Fitting a helical minibinder to the SEC7 domain of Cytohesin-2

How do you cover a patch of nonpolar side chains while satisfying the acids, hydroxyls and backbone groups around it? That is the problem posed by this mostly helical site on the SEC7 domain of human Cytohesin-2. The structures and outcomes described here all come from computation, not measurement.

Target sequence: FNMDPKKGIQFLVENELLQNTPEEIARFLYKGEGLNKTAIGDYLGEREELNLAVLHAFVDLHEFTDLNLVQALRQFLWSFRLPGEAQKIDRMMEAFAQRYCLCNPGVFQSTDTCYVLSFAVIMLNTSLHN

Starting binder, 76 residues: MSKVEKKAVLLQRLIAFLAAGNDDDDVLLRIIQQFEVVDNEPSDETDPDVQQFFPNMKYFIRVLRRYHARRVAAKQ

Computed backbone of the complex, before any changes:
Amino acid sequence: FNMDPKKGIQFLVENELLQNTPEEIARFLYKGEGLNKTAIGDYLGEREELNLAVLHAFVDLHEFTDLNLVQALRQFLWSFRLPGEAQKIDRMMEAFAQRYCLCNPGVFQSTDTCYVLSFAVIMLNTSLHN
Amino acid sequence: MSKVEKKAVLLQRLIAFLAAGNDDDDVLLRIIQQFEVVDNEPSDETDPDVQQFFPNMKYFIRVLRRYHARRVAAKQ
Repeated sequence: FNMDPKKGIQFLVENELLQNTPEEIARFLYKGEGLNKTAIGDYLGEREELNLAVLHAFVDLHEFTDLNLVQALRQFLWSFRLPGEAQKIDRMMEAFAQRYCLCNPGVFQSTDTCYVLSFAVIMLNTSLHN
Repeated sequence: MSKVEKKAVLLQRLIAFLAAGNDDDDVLLRIIQQFEVVDNEPSDETDPDVQQFFPNMKYFIRVLRRYHARRVAAKQ
């Protein structure tokens, strides 16, 4: 898994160690036992249909109700490392923003506002810690 | 101030603007324009902070411009 997460998932499914559903794969990644955080982030950021379904199932495992945005981001980013590519970050933050707004209706007028604010917070955190 | 420090100040201003629920699209546009000015400033390419931020900042500026356009369109 840690060298090639896609092939690792395929191996586990082929050997009946993991069910081939987005929900079971997401639960496997969420538990994270023995998994490299960068490898989890790379898998979740892929644009293929299965990877996108896993991303949404992974995000849906998070309960953000009554958390402020920073608390929710800390919880979401605890178990994996964001990939460096902006397009991968974009997909992951879009999924996060949709889940956050679902958990906290009325906080933001649109998921676009939540998405932009989340992105800005992440960029600021990177700038301040380097 | 360094390019990284200028970007951090602008990010803090943007965060405050969004968190306040400010509906003034002209203020948002001015913030975006300031990001563009800072992003176009000459920089030392050997600076690790510059290398770490540049690829993502240009993409973020495009996201901000799209966001501004959507806010303006929603008021029509």

The binder meets the target with helices 1 and 3. Every change is made in the binder, and each trial is compared with the current lead, initially the starting design.

Q: I15, in helix 1, rests against the target's L117, A120, V121 and L124. What does I15M do?

A: Predicted binding is about the same, so isoleucine stays. Methionine reaches the same residues, probably because its flexible, nonpolar chain adapts to the same space.

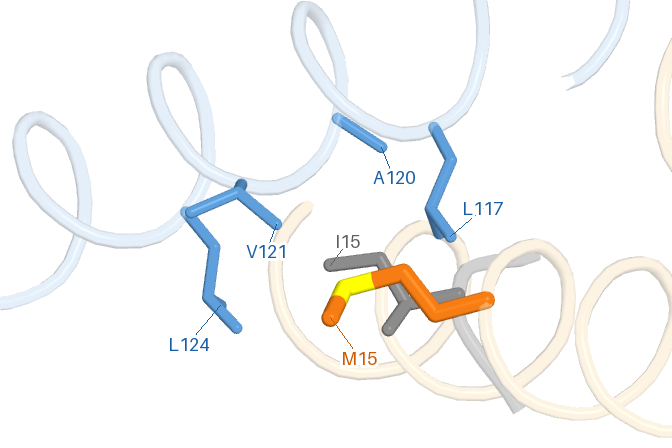
I15M beside target L117, A120, V121 and L124, with the old side chain gray, the new one orange and target residues blue. Here and below, any dashes link polar atoms that lie close in one sampled model; only those that persist from model to model count as bonds in the text.

Q: Q12, also in helix 1, touches target L124. How does Q12R fare?

A: It scores level with the current lead and is dropped. Arginine still meets L124, which suggests that this contact needs only the side chain's carbon stem.

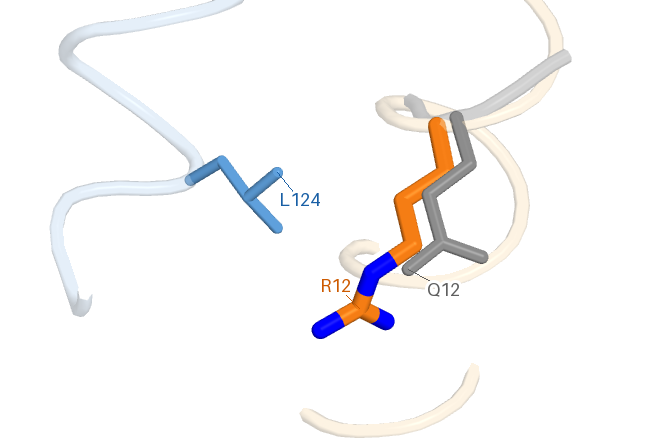
Q12R with target L124.

Q: F53, in helix 3, lies against target M123, T126 and S127, while Q34 in helix 2 and E45 in a loop have no stable target contact. What follows from Q34A, E45D and F53Y?

A: The score hardly moves, and none is kept. Y53 leaves M123 and forms hydrogen bonds with target H129 and N130. Such bonds may do little more than replace bonds to water.

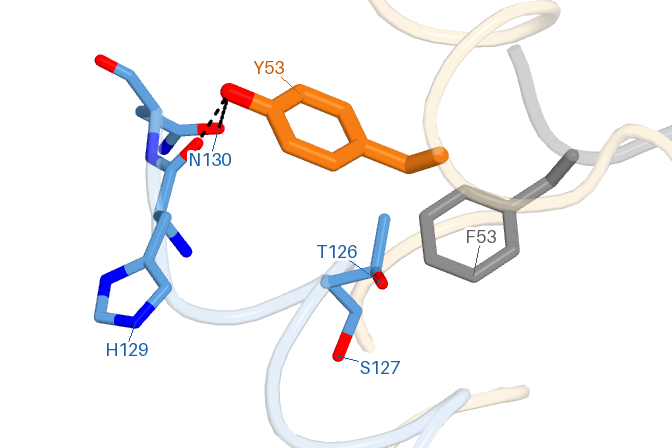
F53Y near target T126, S127, H129 and N130, with the old binder laid onto the new pose.

Q: Q52, in helix 3, only grazes target T126. What happens with Q52R?

A: The change is computed to be neutral and is set aside. Arginine finds no lasting partner on the target and presumably stays in water.

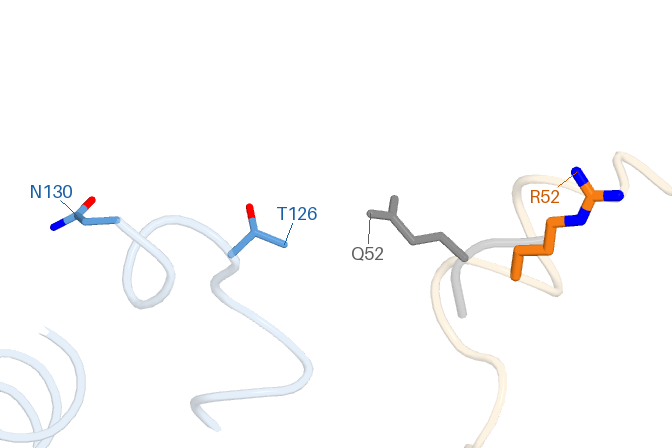
Q52R with target T126 and N130.

Q: In helix 1, A8 brushes target L124 and S127, and L11 contacts A120, M123 and L124. In helix 3, R66 skims target Y115, and R70 pairs with D112. What do A8K, L11W, R66L and R70K do together?

A: Predicted binding is weaker, so the current lead stands. K8 touches S127, L66 has no regular partner, and K70 preserves the salt bridge. W11 trades L124 for target F119, while binder M57 and Y59 lose contacts. The large ring may crowd the interface, though no change is tested alone.

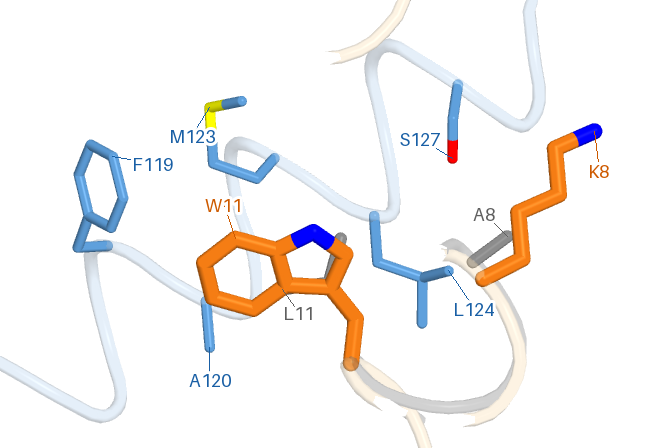
L11W and A8K with target F119, A120, M123, L124 and S127.

Q: R62, in helix 3, makes no sustained contact with the target. How does R62K compare?

A: It scores above the current lead and replaces it. Lysine keeps the positive charge and likewise has no stable partner, so the contacts do not explain the gain.

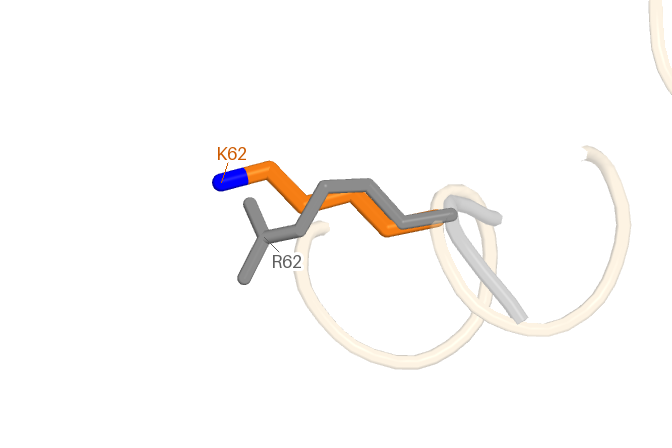
R62K, with no target residue near enough to draw.

Q: Binder Q12 touches target L124, F53 now touches target S127, and Q34 is outside the interface. What comes of Q12L, Q34E and F53Y?

A: The result is roughly a tie, and the changes are discarded. L12 keeps the L124 contact and Y53 hydrogen-bonds to target T126, but binder I15 loses L124. Gains and losses may cancel.

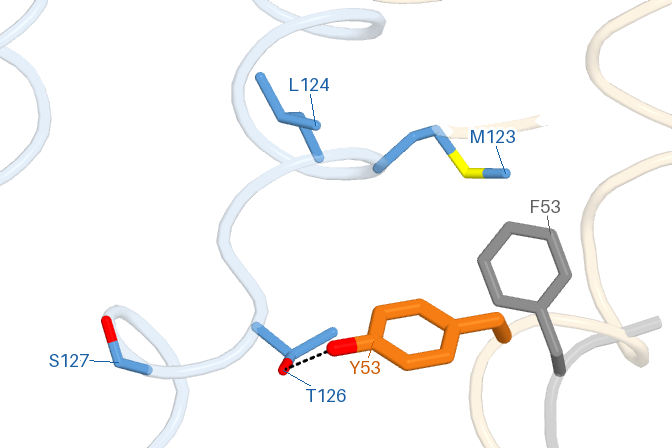
F53Y with target M123, L124, T126 and S127.

Q: In the current lead, Q52 has no persistent target contact. What does Q52L bring?

A: It is probably inferior by the score, so glutamine stays. Leucine meets target N130, which also gains a hydrogen bond from binder D49. A hydrocarbon may be a poor match for this polar edge.

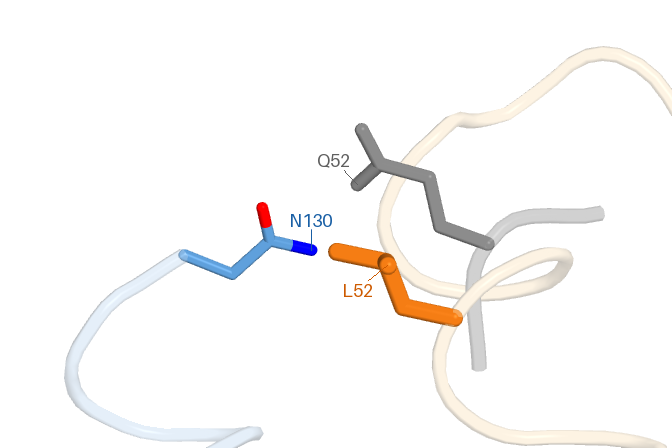
Q52L with target N130.

Q: V63, in helix 3, sits against target Y115. What is the effect of V63M?

A: The change is computed to be unfavorable and is dropped. Methionine reaches target V116 and F119 as well as Y115, but binder Y59 loses F119. The longer chain may gain its contacts at its neighbor's expense.

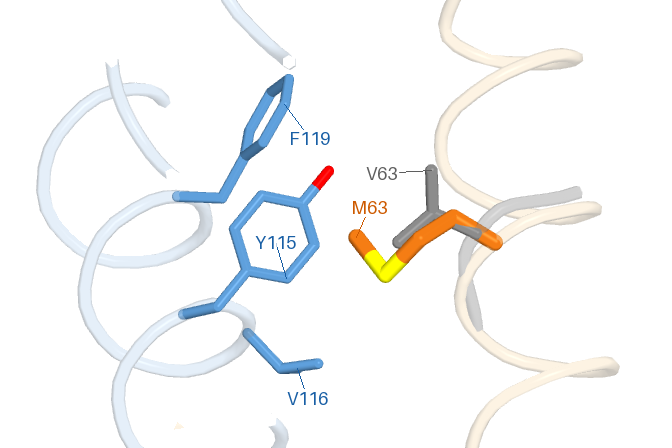
V63M with target Y115, V116 and F119.

Q: Binder I15 still contacts target L117, A120, V121 and L124. What about I15L, an exchange of isomers?

A: Predicted binding is far weaker, and isoleucine remains. Leucine misses V121, while binder Y59 loses target F119 and binder F60 loses target A120 and M123. Since methionine is tolerated, shape is the likely issue: leucine's fork, farther from the backbone than isoleucine's, may shift the binder where an unbranched chain can adjust.

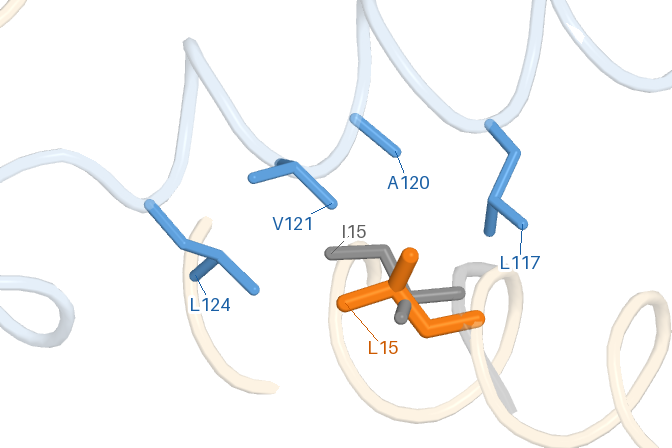
I15L with target L117, A120, V121 and L124.

Q: V4, in helix 1, scarcely reaches target S127. In helix 3, Y59 covers target A86, Q87, D90 and F119, and Y67 covers target D112, T113 and V116. The tyrosines hydrogen-bond to D90 and T113, respectively. How do V4K, Y59H and Y67N fare?

A: They score far below the current lead and are rejected. K4 touches S127, H59 retains only D90, and N67 bonds to D112 and T113 while touching V116. Hydrogen bonding survives, so lost ring packing is a plausible cause, although the changes cannot be separated.

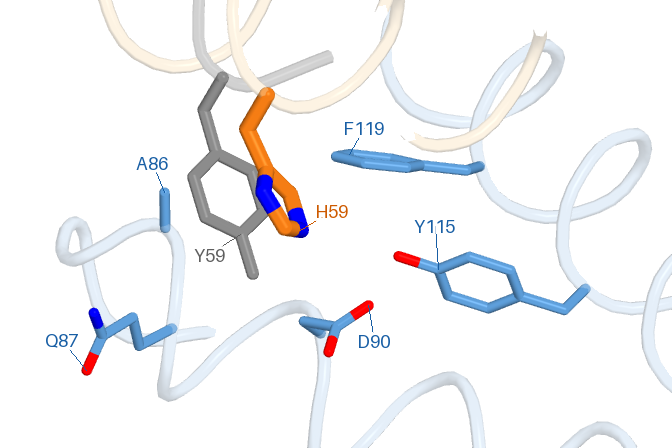
Y59H with target A86, Q87, D90, Y115 and F119.

Q: Binder Q34 and E45, along with D49 and F54 in helix 3, lack stable target contacts. What results from Q34K, E45D, D49H and F54Y?

A: Predicted binding is stronger, and this becomes the current lead. Of the new residues, only H49 engages the target, lying against N130 and hydrogen-bonding to its backbone. Binder V63 also gains target F119. These contacts may help, but no single change can take the credit.

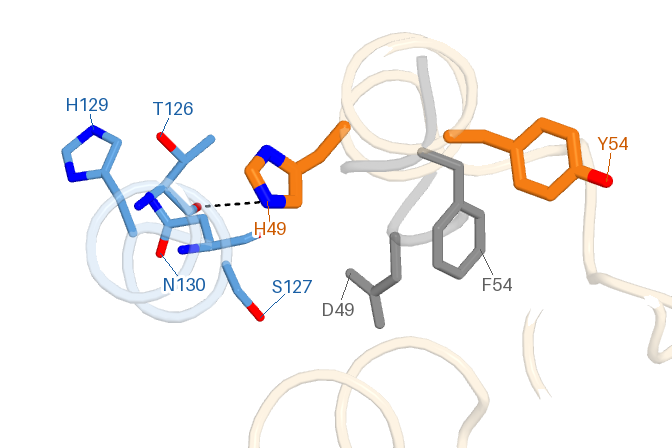
D49H and F54Y near target T126, S127, H129 and N130, with the old binder laid onto the new pose.

Q: R13 in helix 1, and P55 and K58 in helix 3, have no regular target partners. What do R13E, P55A and K58S do?

A: The design is superior by the score, and all three are carried forward. None of the new residues holds a target contact. Binder Q52 gains target G84 and binder F60 gains target V116, while some contacts lapse, including H49's packing against N130. Replacing proline may let helix 3 settle differently, but that change is not isolated.

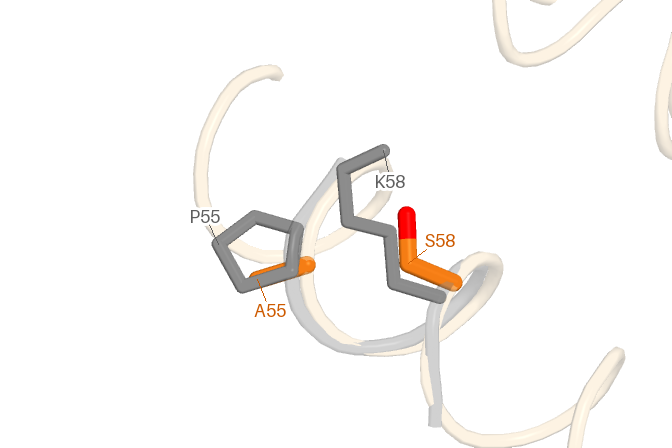
P55A and K58S, with no target residue near enough to draw.

Q: Binder Y67 spans target D112, T113 and V116, with a hydrogen bond to T113. How does Y67T compare?

A: Predicted binding is essentially unchanged, and tyrosine stays. Threonine touches only V116, while binder R66 gains a hydrogen bond to target Y115. The ring appears dispensable here, which hints that Y59H matters in the earlier loss, though asparagine need not behave like threonine.

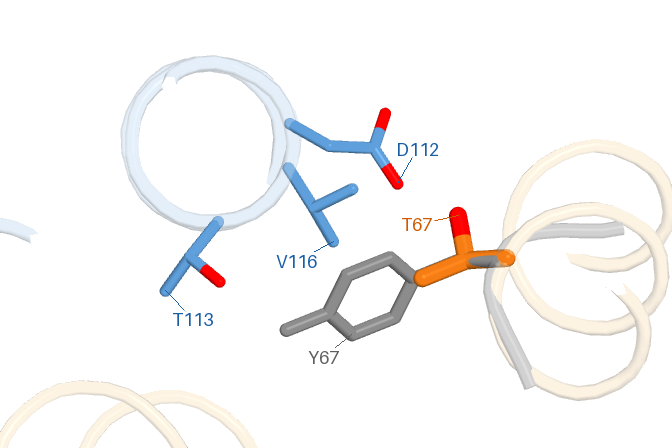
Y67T with target D112, T113 and V116.

Q: Binder Q12 touches target L124, Q52 bonds to the backbone of target G84, and F53 meets target M123, T126 and S127. What happens with Q12E, Q52R and F53Y?

A: The two designs score alike, so the current lead is retained. Each replacement keeps its predecessor's contacts, suggesting that the side-chain tips matter little here.

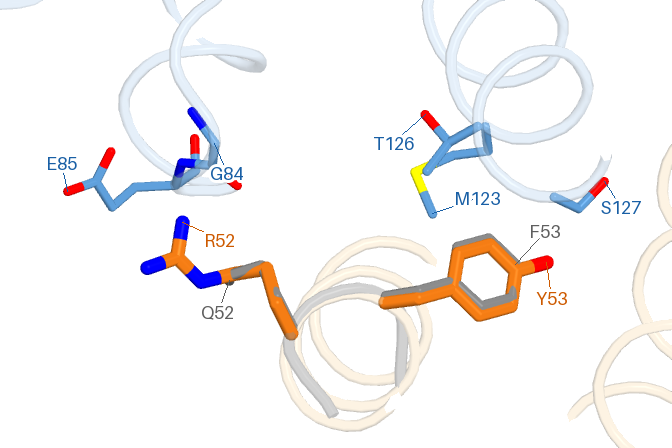
F53Y and Q52R with target G84, E85, M123, T126 and S127.

Q: Binder Y59 contacts target A86, Q87 and F119 and hydrogen-bonds to D90. V63 touches target Y115, and P42, in a loop, is outside the interface. What follows from P42E, Y59F and V63I?

A: The combination is computed to be unfavorable and is not adopted. E42 finds no partner. F59, lacking a hydroxyl, loses the D90 bond, and it also loses F119, which I63 now touches. The missing bond may be responsible, or crowding like that suspected for V63M.

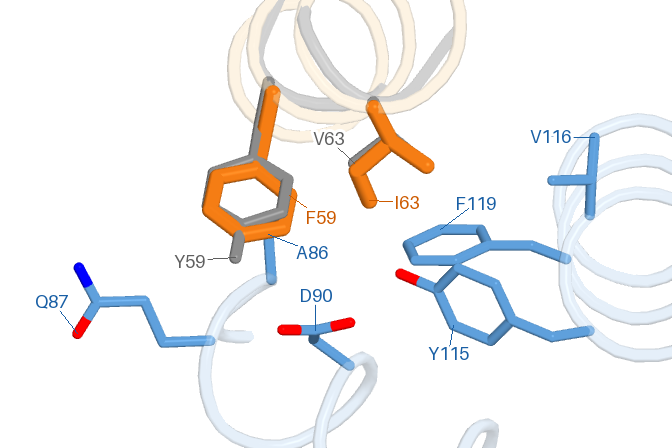
Y59F and V63I with target A86, Q87, D90, Y115, V116 and F119.

The best design overall carries R13E, Q34K, E45D, D49H, F54Y, P55A, K58S and R62K. It scores far above the start, and its interface is predicted with confidence.

Final sequence: MSKVEKKAVLLQELIAFLAAGNDDDDVLLRIIQKFEVVDNEPSDDTDPHVQQFYANMSYFIKVLRRYHARRVAAKQ

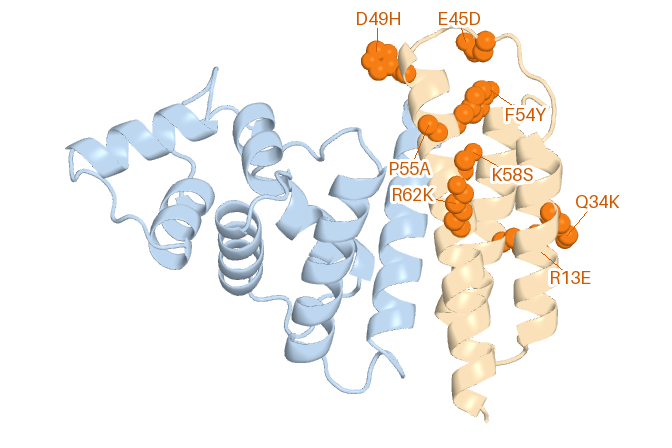
The final complex, with the target pale blue, the binder pale orange and side chains that differ from the start as orange spheres.

The predictions favor a closely fitted nonpolar center. Binder L11, I15, L18, M57 and F60 cover the target helix from V116 to L124, with isoleucine or methionine suiting position 15 and compact valine suiting 63. Around this center, binder Y59 supplies a ring and a hydrogen bond to target D90, R70 pairs with target D112, and Q52 and N56 bond to the target backbone around G84. Binder position 12 accepts varied side chains, 53 accepts phenylalanine or tyrosine, and 67 accepts tyrosine or threonine.

The computed gains come from changes outside the original interface, with its central residues left intact. The predictions argue against leucine at 15, methionine at 63 and probably leucine at 52. On the less direct evidence of combined changes, they also discourage tryptophan at 11 and replacing the tyrosine at 59.